# Mutating a nanobody against a Bacteroides DUF3788 family protein

The target was a DUF3788 family protein from unclassified Bacteroides, possibly one domain of it: MSENVFLSKDVNPTEELIKANLADNYAQLEEIRKFIDDTFGETLEEWKNYGEKIGWLLKKLYKKRNLFFITVCDGYFNVTFVFGDKAVDSIVDSEISPSLKTALMEARKYAEGRGLSIKVEDDIYLPDIKKLLQIKVNN

The starting nanobody, numbered sequentially like the target, was: EVKLVESGGGLVQPGGSLRLSCAASGSITSFQFVGWYRQTPGKQRDLVADIDPSGRATYGDSVKGRFTISRDNTKNTVYLQMNSLKPEDTAVYYCYGFPSVLKRYWGQGTQVTVSS

Predicted structure:
């Protein structure tokens, strides 16, 4: 189960709550946001509650496409991408970390694609996330 | 939100059979995977079987050939026929349904005990 801090429909997530829960790793979220702004221009953020078990996820939208979902946890966050077959092929051929390629290839294939969830508890995967964003937009 | 409720668990002798049912409180027609996991105390949940909308089933290695999964979208129900039961099949069996890559529903579980 997700360790999402934002489960209740009655409590809308706020930036203050995100910062408080992420603590040191709020800087990682801000770096991802900055990369997106610098690379793709105007994007939108939209919170959606996916039920009592999943909770609130932050959607990052570019030209109405969902780039990824963020789950805010206690001291870390997860970035979840959904990739179609074309993007998966590109990822396999790229310099993405081998552990992420393995996770992606082992993921179940849904009609909307394969999910890849990356736990961000430090800066180790930030270069991978930036490259995955570029692949997501191009495919 | 869909609720999943298991039934059909119980005590059975080795070599016996049980049929589990999982009733959904809403439509499961769009569920991309529905099925069963099982868990013994102190261990991770293991895949028993699941089935996609086209009827394609996947089975865990330890149950292949003995268990059969089916889904009835008109009744919003998933069935697991368990034959040739063994003591190692003893577990809590959880119905699950995944309508999309993000949405996950789990039942509360039903105990199956295989003991002489």

All structures and binding outcomes here were computed by a model, and none was measured.

Trial 1. The starting nanobody served as the first template, the running best against which each variant was compared. In CDR1, F33 lay against target R108 and Y110, and the mutation was F to G at position 33. This was predicted to diminish binding. The model could not place the variant reliably, probably because glycine left nothing to cover those two side chains.

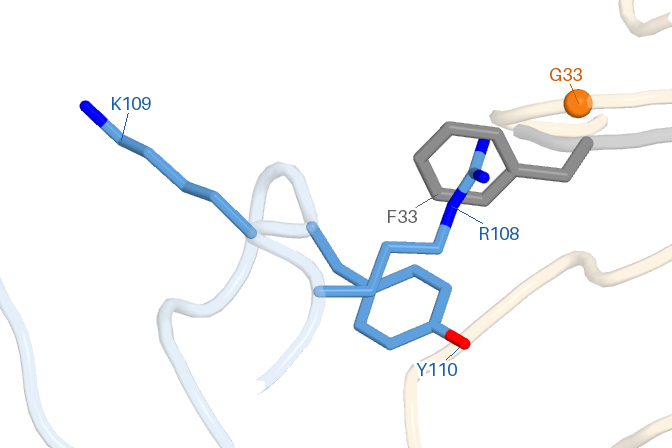
F to G at position 33 near target R108, K109 and Y110, with the old side chain gray, the new one orange and target residues blue. In every panel, a dashed line is a polar contact in that particular model; the discussion ignores those that don't recur across predictions.

Trial 2. Two mutations came together: Q to Y at position 32 and S to N at position 100. Q32, in CDR1, contacted target Y110 and A111 and hydrogen-bonded to E112 and the A111 backbone. S100, in CDR3, only grazed target Y110 and E112. The pair scored below the template. Its pose was uncertain, and although losing the glutamine's hydrogen bonds may have mattered, the two effects could not be separated.

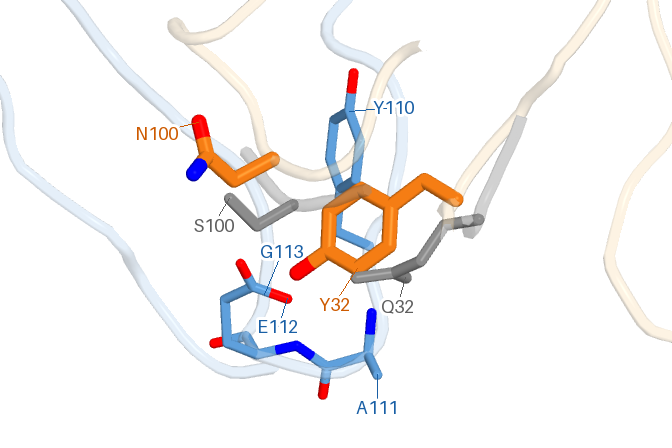
Q to Y at position 32 and S to N at position 100, overlaid on the template's pose near target Y110 to G113.

Trial 3. The mutation was L to I at position 102, where the CDR3 leucine rested on target Y50 and F69. It was predicted to boost binding greatly, and the variant became the template. I102 kept both contacts and also reached target L57. Isoleucine is the same size as leucine but branches nearer the backbone, a shape that probably suited this hydrophobic patch better.

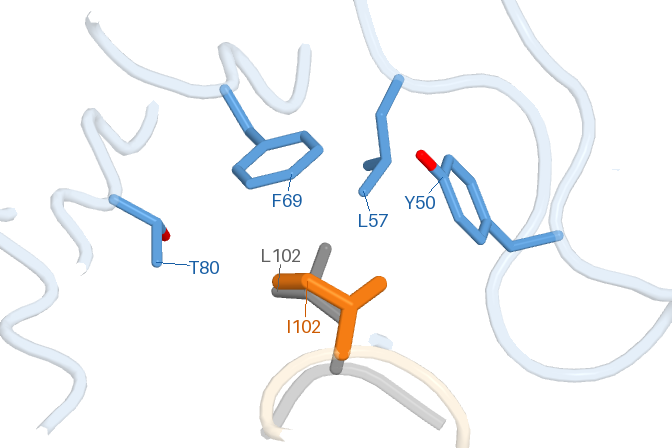
L to I at position 102, with target Y50, L57, F69 and T80.

Trial 4. In CDR2, D50 formed a salt bridge with target R108. Changing D to Y at position 50 gave a variant that scored far below the template. No dependable pose emerged. Tyrosine is neutral and much larger, so it likely deprived the arginine of its charged partner and may also have crowded it.

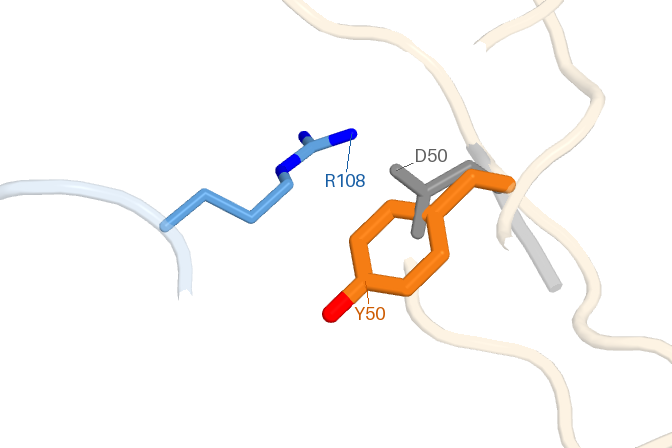
D to Y at position 50, overlaid on the template's pose beside target R108.

Trial 5. Next came R to N at position 104, a CDR3 residue that hydrogen-bonded to target Y110 in the template. The model predicted sharply diminished binding. It did not settle on a pose. Asparagine can form hydrogen bonds too, but may have been too short to reach the tyrosine.

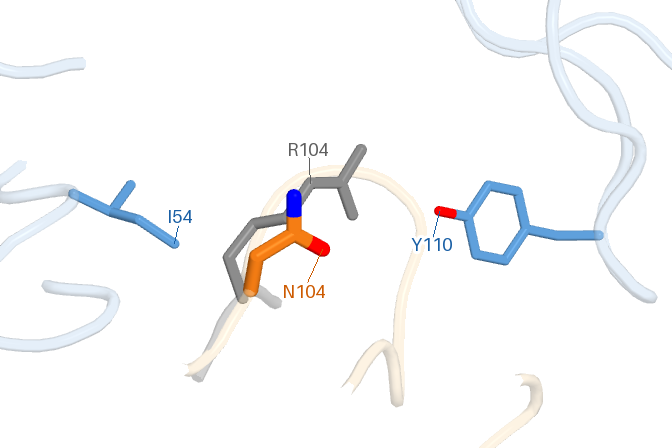
R to N at position 104, overlaid on the template's pose near target I54 and Y110.

Trial 6. The mutation F to L at position 33 replaced the ring lying on target R108 and Y110 with a branched aliphatic group. The variant scored well below the template. Its placement was unreliable, suggesting that hydrophobicity alone was not enough where a flat ring had met an arginine and a tyrosine.

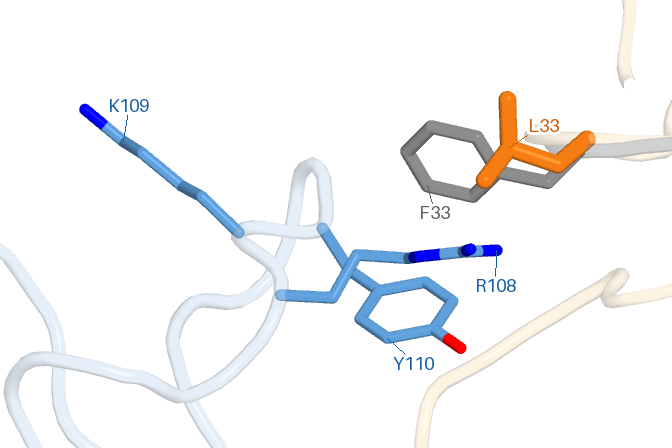
F to L at position 33, overlaid on the template's pose near target R108, K109 and Y110.

Trial 7. V101, in CDR3, nestled against target V82, Y110 and E112, and its backbone hydrogen-bonded to E112. The mutation V to W at position 101 was predicted to diminish binding severely. The resulting complex was uncertain, but the indole was plausibly too large for the space valine had occupied.

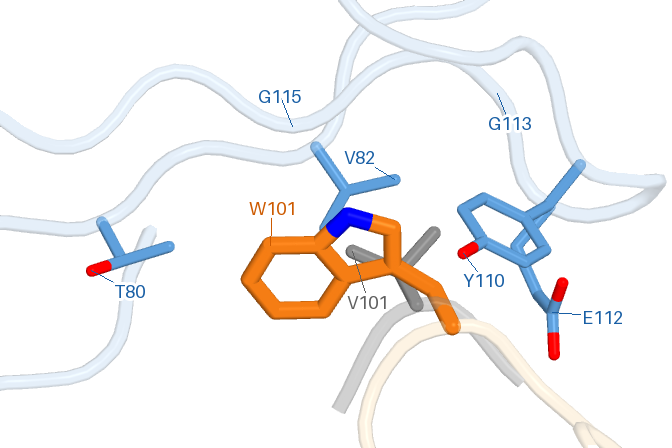
V to W at position 101, with target T80, V82, Y110, E112, G113 and G115.

Trial 8. This time S to N at position 100 was made alone, at the serine that brushed target Y110 and E112. It scored far below the template. There was no trustworthy pose, and such faint contacts did not explain the drop. Perhaps a small residue helped the CDR3 loop hold its shape.

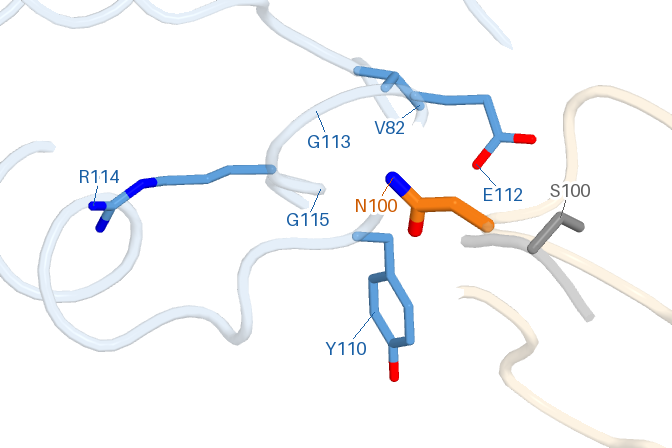
S to N at position 100, with target V82, Y110 and E112 to G115.

Trial 9. The mutation Q to E at position 32 altered the side chain that lay along target Y110 and A111 and hydrogen-bonded to A111 and E112. Predicted binding was greatly diminished. The variant could not be placed with confidence. Glutamate has nearly the same shape as glutamine but lacks its hydrogen-bond donor, and its negative charge would probably repel target E112.

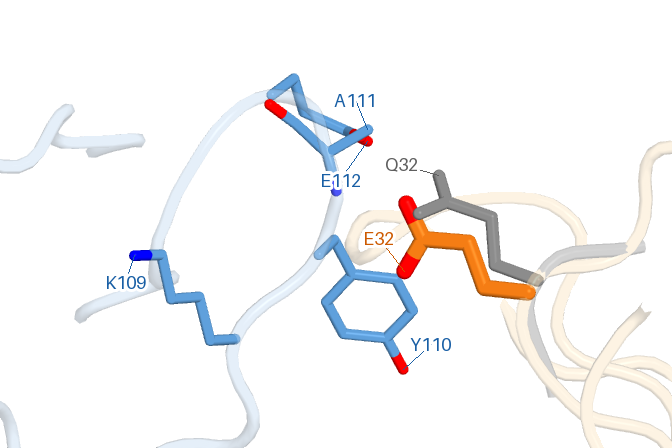
Q to E at position 32, overlaid on the template's pose near target K109 to E112.

Trial 10. The valine contacting target V82, Y110 and E112 was changed again, with V to F at position 101. This variant fell far below the template in the predictions. As with tryptophan, its pose was doubtful, which suggested that the site had no room for a rigid aromatic ring.

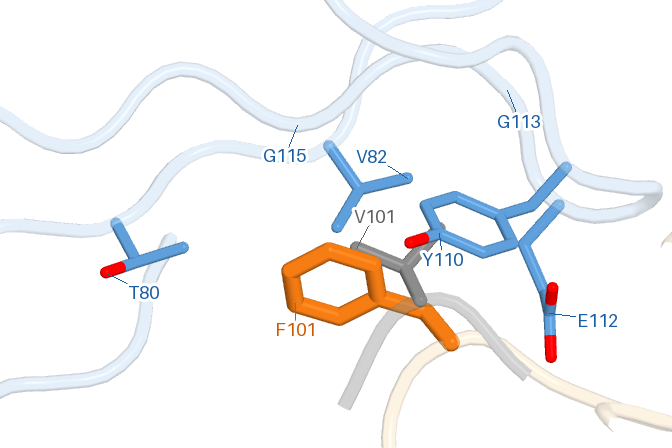
V to F at position 101, with target T80, V82, Y110, E112, G113 and G115.

Trial 11. With F to I at position 33, a beta-branched side chain replaced the ring against target R108 and Y110. The mutation was predicted to diminish binding steeply. No reliable pose was found. Together with the glycine and leucine results, this pointed to a need for a broad aromatic face.

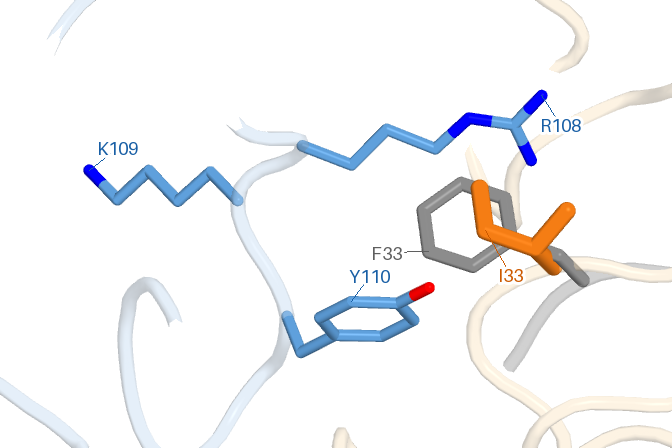
F to I at position 33, with target R108, K109 and Y110.

Trial 12. Two CDR3 mutations were combined: V to I at position 101 and K to V at position 103. V101 sat against target V82, Y110 and E112, while K103 only skimmed target Y50 and I54. The pair scored above the template, and both were carried forward. I101 kept the valine's contacts and backbone hydrogen bond and extended to target R114 and G115. V103 still made only light contact, and binder F33 gained a contact with target K109. One extra carbon at position 101 may have filled space without an aromatic ring's bulk, but neither mutation was tested alone, so the gain belonged to the pair.

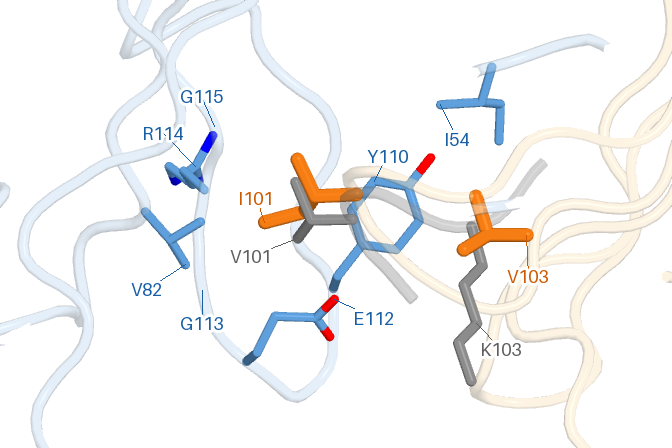
V to I at position 101 and K to V at position 103, with target I54, V82, Y110 and E112 to G115.

Trial 13. The mutation D to Y at position 50 was applied to this new template, in which the aspartate still paired with target R108. It again scored far below the template. The pose was uncertain, and the CDR3 changes apparently did not make up for the lost salt bridge.

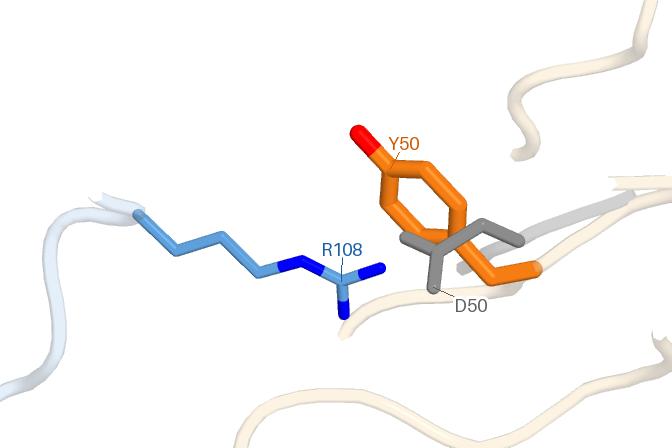
D to Y at position 50, overlaid on the updated template's pose beside target R108.

Trial 14. Here D to Y at position 50 was joined by R to S at position 56, also in CDR2. D50 held the salt bridge to target R108, whereas R56 had no consistent target contact. Together they were predicted to diminish binding heavily. The model gave no firm placement. The tyrosine alone had been enough for a large drop, so the serine offered no evident rescue.

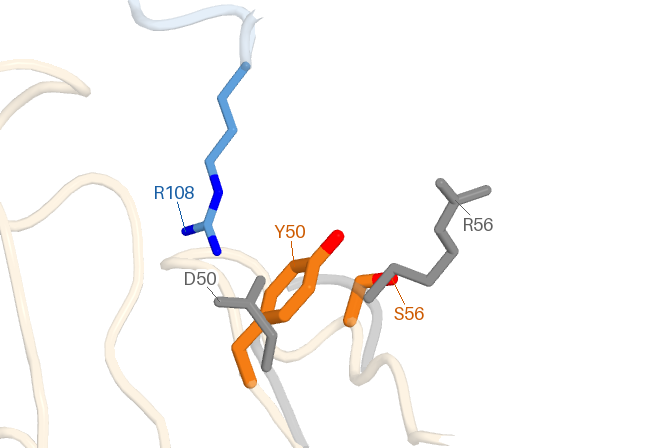
D to Y at position 50 and R to S at position 56, overlaid on the template's pose near target R108.

Trial 15. The mutation S to Y at position 100 put a large ring where serine had lightly touched target Y110 and E112. The variant scored a long way below the template. Its pose was unresolved. Like the asparagine result, this suggested that the position had little tolerance for anything larger than serine.

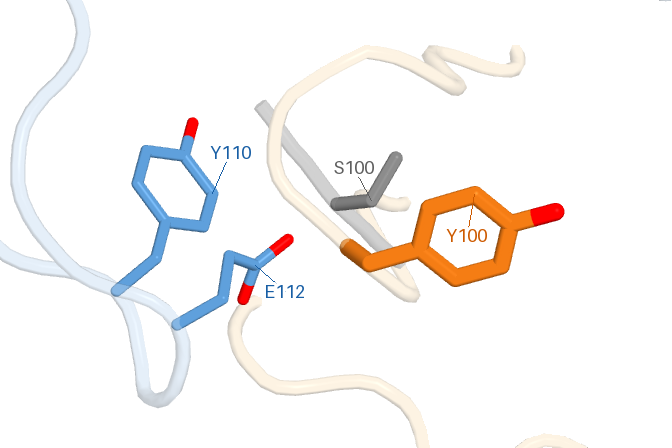
S to Y at position 100, with target Y110 and E112.

Trial 16. In CDR1, S30 made no lasting contact with the target. The mutation S to R at position 30 was predicted to boost binding, and it was kept. R30 made no lasting contact either, but binder Y37 gained a hydrogen bond to target R108, and binder F98 gained packing against target R108 and Y110. The effect may have been indirect, as the contacts did not explain how the arginine brought it about.

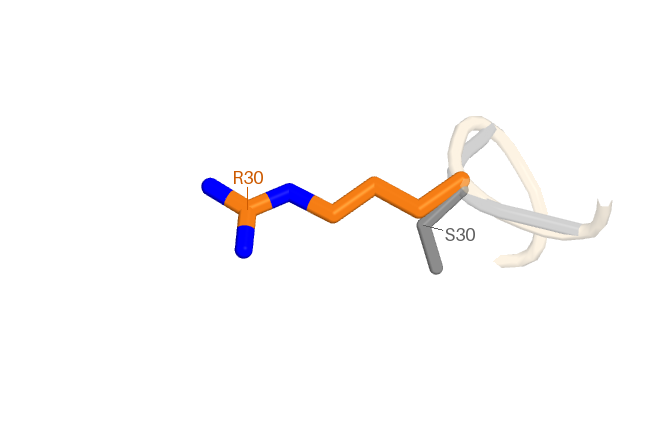
S to R at position 30, with no target residue near enough to be drawn.

The best design carried S to R at position 30, V to I at position 101, L to I at position 102 and K to V at position 103. It scored far above the starting nanobody, with a confidently modelled interface. Its sequence was: EVKLVESGGGLVQPGGSLRLSCAASGSITRFQFVGWYRQTPGKQRDLVADIDPSGRATYGDSVKGRFTISRDNTKNTVYLQMNSLKPEDTAVYYCYGFPSIIVRYWGQGTQVTVSS

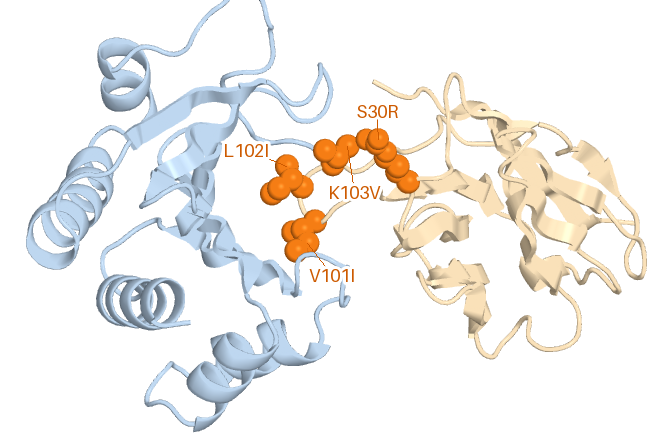
The final complex, with the target pale blue, the binder pale orange and the mutated side chains as orange spheres.

The predictions favored a binder that gripped the target's loop from R108 to E112 with closely matched chemistry. Target R108 was met by an acid at binder position 50 and by hydrogen bonds from Y37 and Y96. Aromatic rings at binder positions 33 and 98 covered target R108 and Y110, while a neutral amide at position 32 hydrogen-bonded to target A111 and E112.

In CDR3, the predictions favored branched aliphatic side chains: isoleucine at 102 for target Y50, L57 and F69, and isoleucine at 101 near target V82 and Y110, tested only together with valine at 103, which ended up against target I54. They also favored keeping a small serine at binder position 100 and arginine at 104, and adding arginine at 30. The changes to avoid, by the same predictions, were removing the ring at 33, placing an acid at 32, trading the acid at 50 for tyrosine, enlarging 100, shortening 104 to asparagine and putting an aromatic ring at 101.